The target was 4a-hydroxytetrahydrobiopterin dehydratase, a small enzyme from Exiguobacterium. The binding site covered parts of two helices, a neighbouring strand and nearby loops, including the very end of the chain.

Target sequence: MARLNEYEVEERLERLQDWSVVDDEIVRTYTLASFPAALDFVQEVGSVAENLNHHPRIVIDYKNVTLAATTHDENGLTEKDFQLAEACDAI

Starting binder, a 116-residue nanobody: QLQLVESGGGLVQAGGSMRLSCAASGTTSINAMGWHRQAPGKQRELVAKITKYFIDYDDSVKGRFTISRDNTKNTVYLQMNSLKVEDTAVYYCAAVSLENLSSVYWGQGTQVTVSS

This is the structural model for those sequences.
Amino acid sequence: MARLNEYEVEERLERLQDWSVVDDEIVRTYTLASFPAALDFVQEVGSVAENLNHHPRIVIDYKNVTLAATTHDENGLTEKDFQLAEACDAI
Amino acid sequence: QLQLVESGGGLVQAGGSMRLSCAASGTTSINAMGWHRQAPGKQRELVAKITKYFIDYDDSVKGRFTISRDNTKNTVYLQMNSLKVEDTAVYYCAAVSLENLSSVYWGQGTQVTVSS
């Protein structure tokens, strides 16, 4: 999986809702209806990540869940990061 | 396999309302459903999406359109109020299944025409 250049990143980012680039990560914060809903959502993210064999950094702050994705082996963003983002947005 | 059938399109005057329906049938489990639209000469764009946990709307339709879902019938609806001429487009139902790593299924589309 090859590291994406700035143009390729912007192109893919335009197809996502509420994701942004911060350093070498793509990041989105989801606000859920309740803390139990946030925990349930994170469990679904876990299942998606396992199925894709690609795992985000997950921060749970009450009803807010922040996902950050990057590809460490490539020191940047790859298609896997965007595939993960798209799958999480369909949970 | 998953099949999507849209209904409810047509001609409406600006300021009017219209409700679109999309029924899903098949064996594939559905994680998200939604609506996209494509105006002549433009790219297909997201209008609204509904999942178990959240709803996303395009900024241009917030406050005017409402998406809802009947899980017992695998049907999604788009209630469109305060319609504008610029809402004229072919509206496509979409469904996403995570069973196959984000497989997207599309309906055939239904024309919505808003006249002044």

All structures and binding outcomes here came from computer prediction, and none was measured. Numbering is sequential along each chain rather than by an antibody scheme, and CDR1, CDR2 and CDR3 are the nanobody's binding loops. Each round mutated the best design so far, and mutations were kept only when the variant scored above it.

Round 1 tried Lys52Phe in CDR2, and predicted binding was greatly reduced. The lysine had only grazed the target's Ile91, and with phenylalanine the binder could not be placed confidently. So slight a contact does not explain the loss.

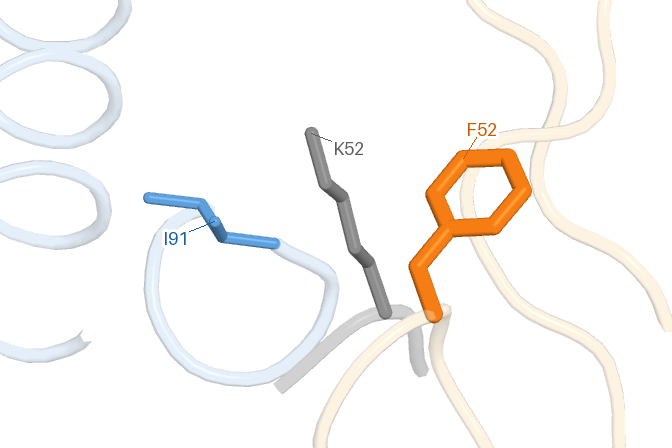
Lys52Phe overlaid on the earlier pose near Ile91, with the old side chain gray, the new one orange and the target's residue blue. Only one of the repeated predictions is pictured each time, with dashes for its possible hydrogen bonds; a bond that most other predictions lack is treated as absent in the text.

Round 2 paired Thr51Asn with Phe54Leu in CDR2 and scored far below the start. Thr51 had rested against target Ala90 and Ile91, and Phe54 against Tyr30, Phe41 and Asp89. No reliable pose emerged, and either the more polar asparagine or the missing ring could have been responsible.

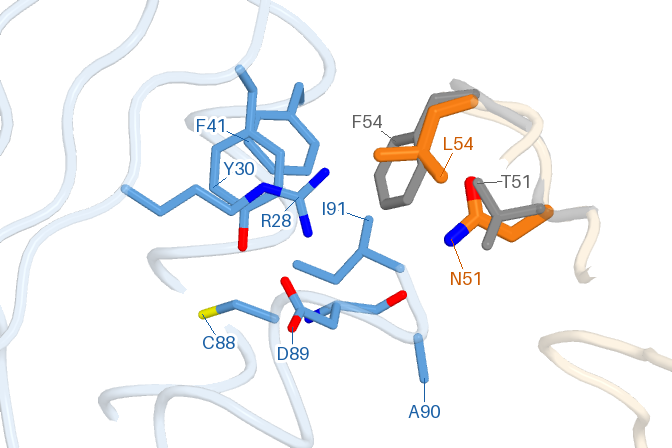
Thr51Asn and Phe54Leu overlaid on the earlier pose, with target Tyr30, Phe41, Ala90 and Ile91.

In round 3, Leu98Ile and Leu101Ser in CDR3 reduced predicted binding. Leu98 had covered a hydrophobic patch formed by target Ala87, Ala90 and Ile91, while Leu101 met Asn51. The variant's placement was uncertain, but reshaping one leucine and making the other small and polar may have loosened the loop's fit.

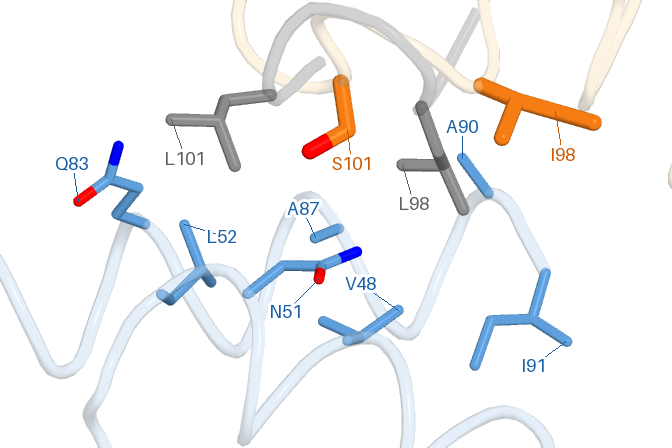
Leu98Ile and Leu101Ser overlaid on the earlier pose, with target Asn51, Ala87, Ala90 and Ile91.

Round 4 combined Ala32Ser in CDR1 with Phe54Leu and scored below the start. Ala32 had sat against target Ala90, a nonpolar contact that a hydroxyl may suit poorly. With the ring at 54 also gone and no dependable pose, the effects could not be separated.

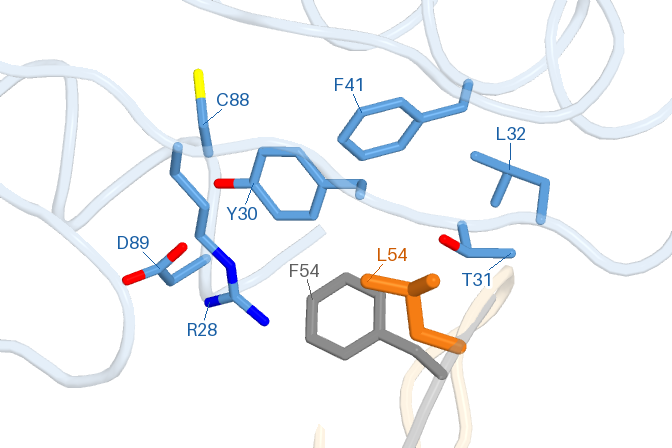
Phe54Leu with target Tyr30, Phe41 and Asp89.

Asn31Ile in CDR1 and Tyr53Trp in CDR2 followed in round 5, and predicted binding was reduced. Asn31 had been peripheral, but Tyr53 lay among target Leu32, Asp40, Phe41, Glu44 and Ile91. The variant found no convincing position, perhaps because tryptophan was too bulky for that space.

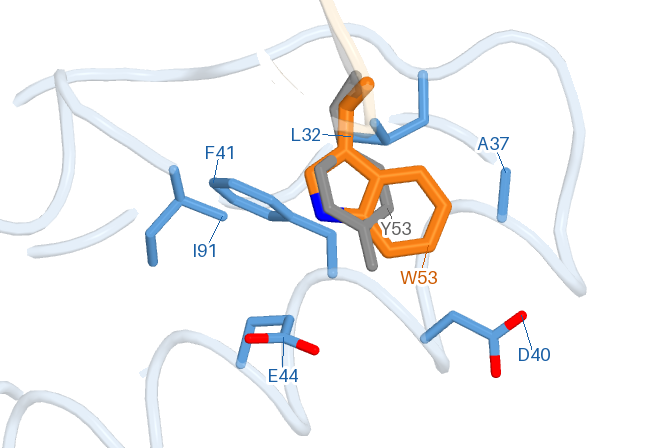
Tyr53Trp with target Leu32, Phe41, Glu44 and Ile91.

Round 6 brought Phe54Ile and Leu101Gly, which improved predicted binding. Ile54 kept the contact with target Tyr30 but gave up Phe41 and Asp89, and Gly101 no longer packed against Asn51. Lost contacts do not explain a gain, though a compact side chain or a more flexible CDR3 might have eased the fit. Both mutations were carried forward.

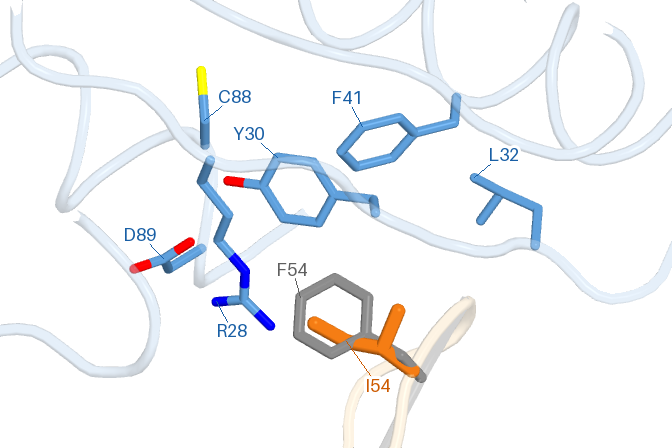
Phe54Ile with target Tyr30, Phe41 and Asp89.

Thr51Trp, in round 7, scored far below the new best design so far. Threonine had fitted against target Ala90 and Ile91, whereas the tryptophan variant had no trustworthy pose. There was probably too little room for a double ring beside the target's tail.

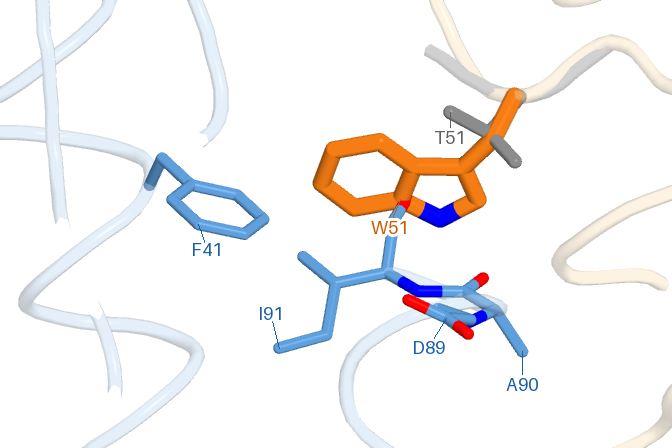
Thr51Trp overlaid on the earlier pose, with target Asp89, Ala90 and Ile91.

Round 8 tested Ile54Trp, and predicted binding was sharply reduced. Isoleucine's packing against target Tyr30 gave way to an uncertain complex. Since phenylalanine had fitted here, the larger tryptophan may have crossed a size limit.

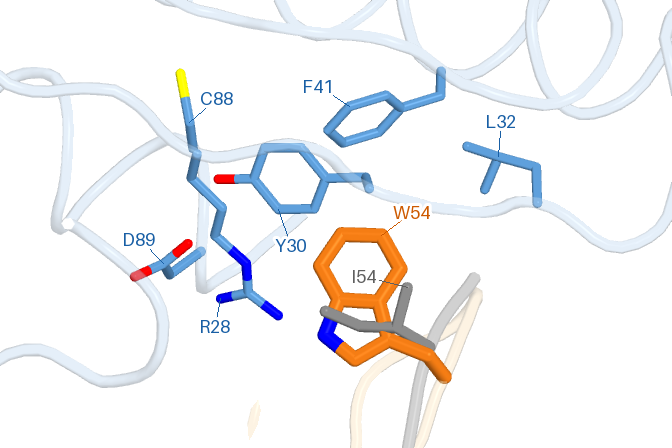
Ile54Trp with target Tyr30, Phe41 and Asp89.

With Tyr53His and Ile54Tyr, round 9 scored below the best design so far. His53 kept target Leu32 and Phe41 and hydrogen-bonded to Glu44, but lost Asp40 and Ile91. Tyr54 touched target Tyr30 and Asp89, hydrogen-bonding to the latter's backbone. Elsewhere, binder Lys52 gained a salt bridge to target Glu44, while binder Leu98 lost its packing against Ile91. The new polar bonds apparently did not make up for poorer hydrophobic cover of the target's last residue.

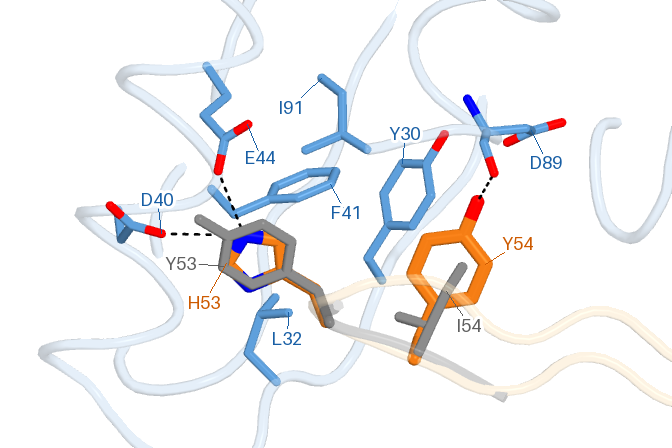
Tyr53His and Ile54Tyr with target Tyr30, Glu44, Asp89 and Ile91.

Round 10 introduced Tyr53Leu and Leu98Thr, greatly reducing predicted binding. Both original side chains had leaned on target Ile91, and their smaller replacements left the pose unresolved. Thinner hydrophobic packing is a plausible cause, although neither mutation was tested alone.

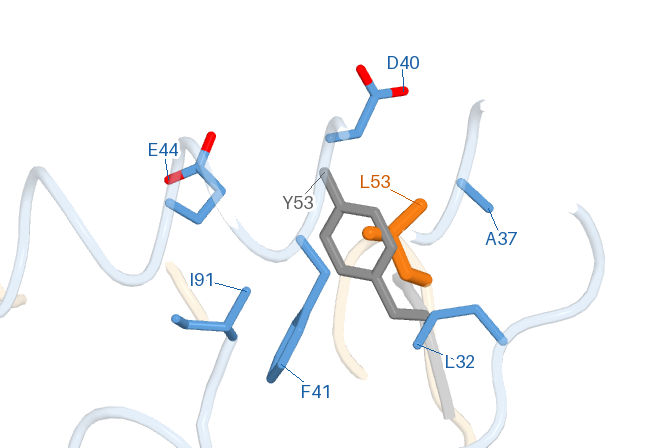
Tyr53Leu with target Leu32, Phe41, Glu44 and Ile91.

In round 11, Val96Leu in CDR3 scored far below the best design so far. Valine had packed against target Ala90, and the leucine variant could not be positioned reliably. Both are hydrophobic, which suggests a problem with leucine's particular shape or its effect on the loop.

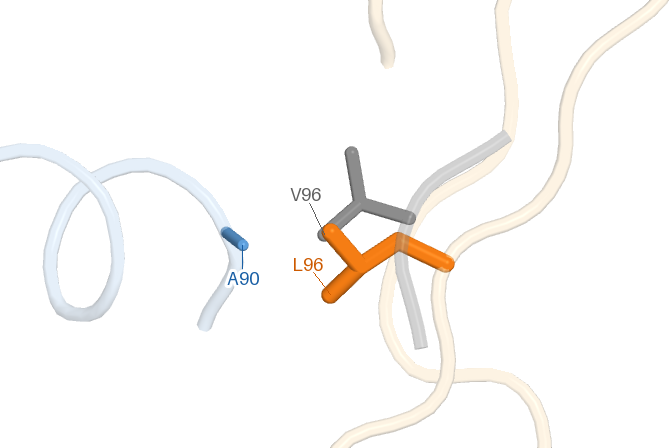
Val96Leu with target Ala90.

Round 12 made Tyr53Val and Tyr57Glu in CDR2, and predicted binding was greatly reduced. No clear pose remained. Valine was probably too short to span the surface Tyr53 had covered. Tyr57 had only brushed target Gln17, but a glutamate there might also have been repelled by the target's adjacent Asp18.

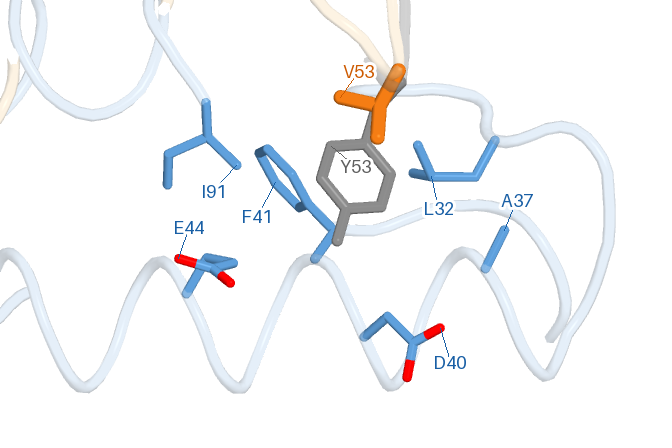
Tyr53Val with target Leu32, Phe41, Glu44 and Ile91.

Ser97Arg in CDR3, the mutation in round 13, scored above the best design so far and was kept. Neither side chain made a lasting contact with the target, so direct contacts offer no explanation. One possibility is longer-range attraction between the positive arginine and this acidic protein.

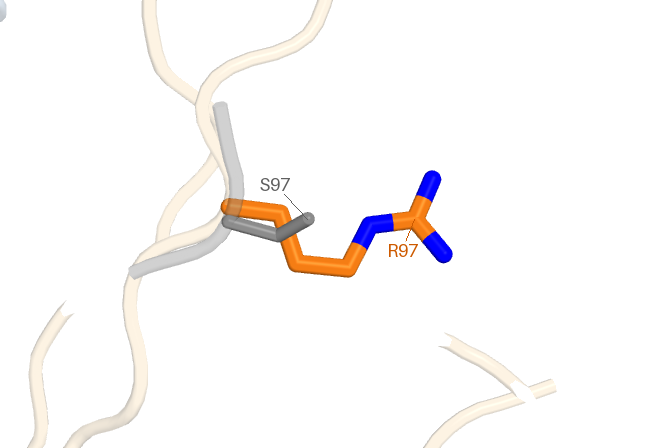
Ser97Arg, with no target residue near enough to draw.

Round 14 put Asp58Phe in CDR2 and Gly101Val in CDR3, and predicted binding was reduced. Residue 58 skimmed target Gln17 both before and after. Gly101 had lightly touched target Leu52, whereas valine packed against Glu86 and Ala87. Meanwhile binder Val96 lost target Ala90, and binder Leu98 traded Ile91 for Val48, suggesting that CDR3 had slipped away from the target's tail.

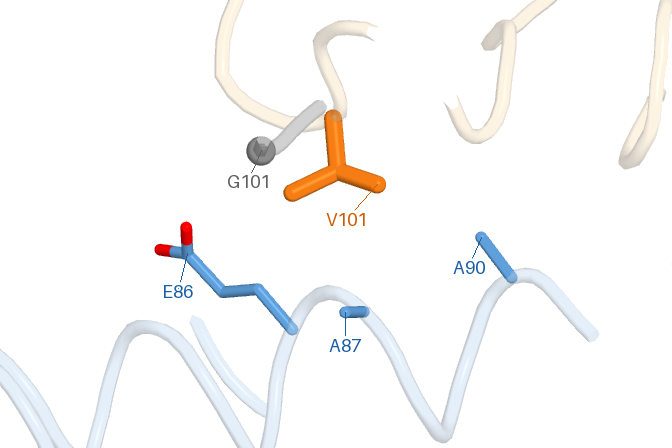
Gly101Val with target Glu86, Ala87 and Ala90, the old binder overlaid on the new pose.

Round 15 tried Thr51Asn alone, and it scored far below the best design so far. By then Thr51 both packed against target Ala90 and Ile91 and hydrogen-bonded to the Ile91 backbone. Asparagine yielded no credible pose. Its longer amide probably could not mimic threonine's closely spaced methyl and hydroxyl.

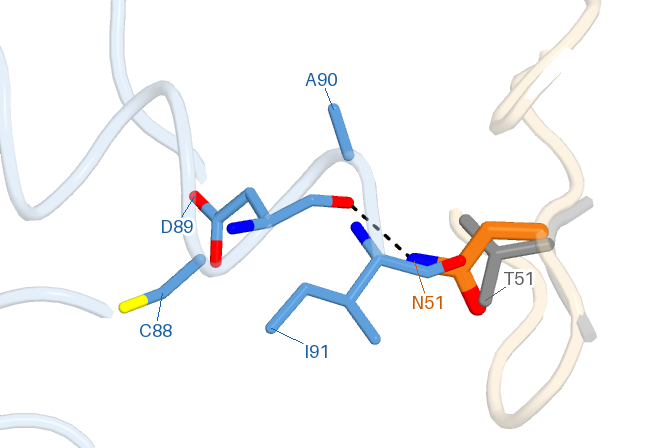
Thr51Asn with target Asp89, Ala90 and Ile91.

Asn31Tyr and Lys52Phe, in round 16, sharply reduced predicted binding. The original residues had made only glancing contact with target Ala90 and Ile91 respectively, and the variant's placement was unclear. Given round 1, Lys52Phe may have been enough to cause the drop.

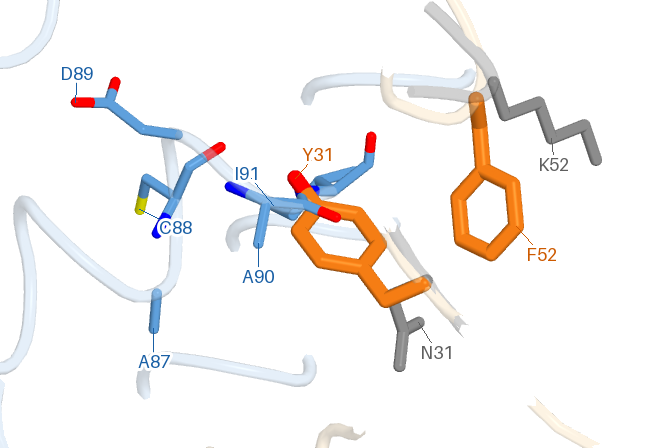
Asn31Tyr and Lys52Phe overlaid on the earlier pose, with target Ala90 and Ile91.

Round 17 paired Val96Tyr with Ser102Leu in CDR3, and predicted binding was greatly improved. Tyr96 preserved the packing against target Ala90, so bulk alone was unlikely to have been leucine's problem at 96. Leu102 settled against target Glu86, which serine had scarcely reached, possibly using the nonpolar stem of the glutamate. The gain came even though binder Asp56 now lay near the like-charged target Asp89 and binder Tyr57 lost a backbone hydrogen bond to Gln17. Both mutations were kept, with their separate contributions unknown.

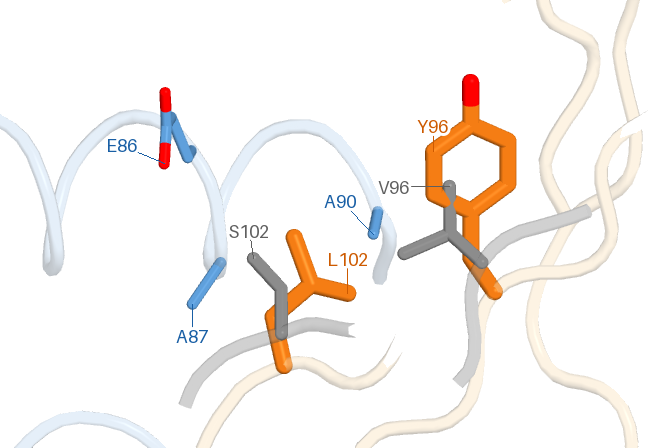
Val96Tyr and Ser102Leu with target Glu86, Ala87 and Ala90.

In round 18, Thr51Trp and Tyr57His scored far below this updated design. Tyr57 had hardly touched target Gln17, while Thr51 had packed against Ala90 and hydrogen-bonded to the Ile91 backbone. The pose became uncertain, and round 7 makes tryptophan the likelier cause.

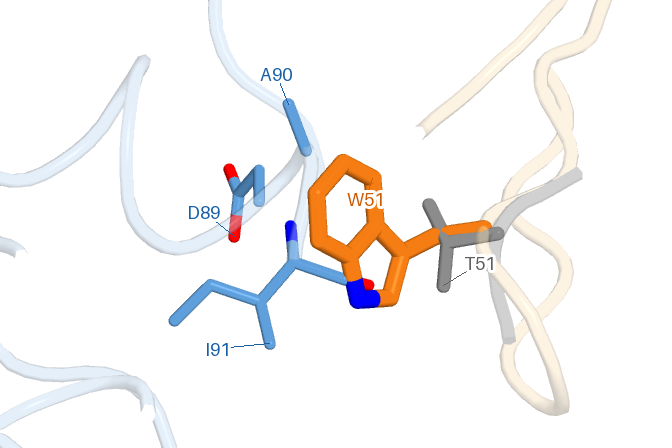
Thr51Trp overlaid on the earlier pose, with target Asp89, Ala90 and Ile91.

Round 19 combined Asn31Ile with Leu98Ile, and predicted binding was greatly reduced. Ile31 packed against target Ala90, which asparagine had only grazed. Ile98, however, lost leucine's hold on target Ala87, Ala90 and Ile91, and merely brushed Val48, Asn51 and Ala87. Branching closer to the backbone may suit this patch poorly, in line with round 3.

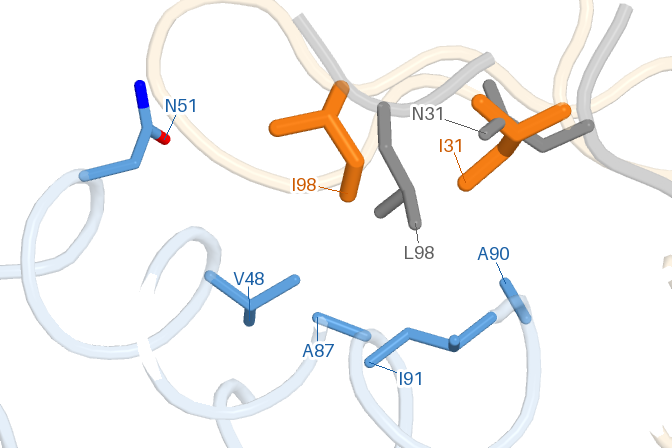
Asn31Ile and Leu98Ile with target Val48, Ala87, Ala90 and Ile91.

The best design overall was that of round 17, which scored far above the start and had a confidently predicted interface. It carried Phe54Ile, Val96Tyr, Ser97Arg, Leu101Gly and Ser102Leu.

Final sequence: QLQLVESGGGLVQAGGSMRLSCAASGTTSINAMGWHRQAPGKQRELVAKITKYIIDYDDSVKGRFTISRDNTKNTVYLQMNSLKVEDTAVYYCAAYRLENGLSVYWGQGTQVTVSS

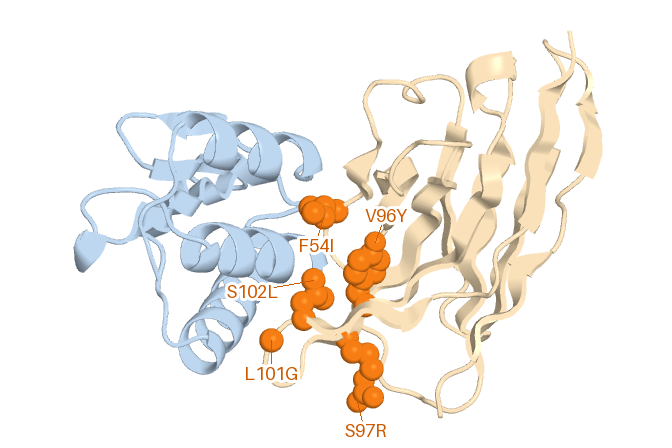
The whole final complex, with the target pale blue, the binder pale orange and side chains that differ from the start as orange spheres.

For this target, the predictions favored a binder that closely surrounds the terminal Asp89, Ala90 and Ile91. On the nanobody, Lys49 and the small Thr51 supplied hydrogen bonds to that stretch of backbone, while Ala32, Tyr96 and Leu98 gathered around target Ala90. Binder Tyr53 linked the tail to the target's Leu32 and Phe41, and binder Asp56 formed a salt bridge with target Arg28. The preferred design also had a compact hydrophobe at 54 together with glycine at 101, tyrosine at 96 together with leucine at 102, and arginine at 97.

The predictions argued against asparagine or tryptophan at 51, phenylalanine at 52, tryptophan at 54 and leucine at 96. They also favored keeping tyrosine at 53 and leucine at 98, although those were only ever mutated alongside another position. Variants that gained contacts elsewhere while loosening their packing against the target's Ile91 consistently had reduced predicted binding.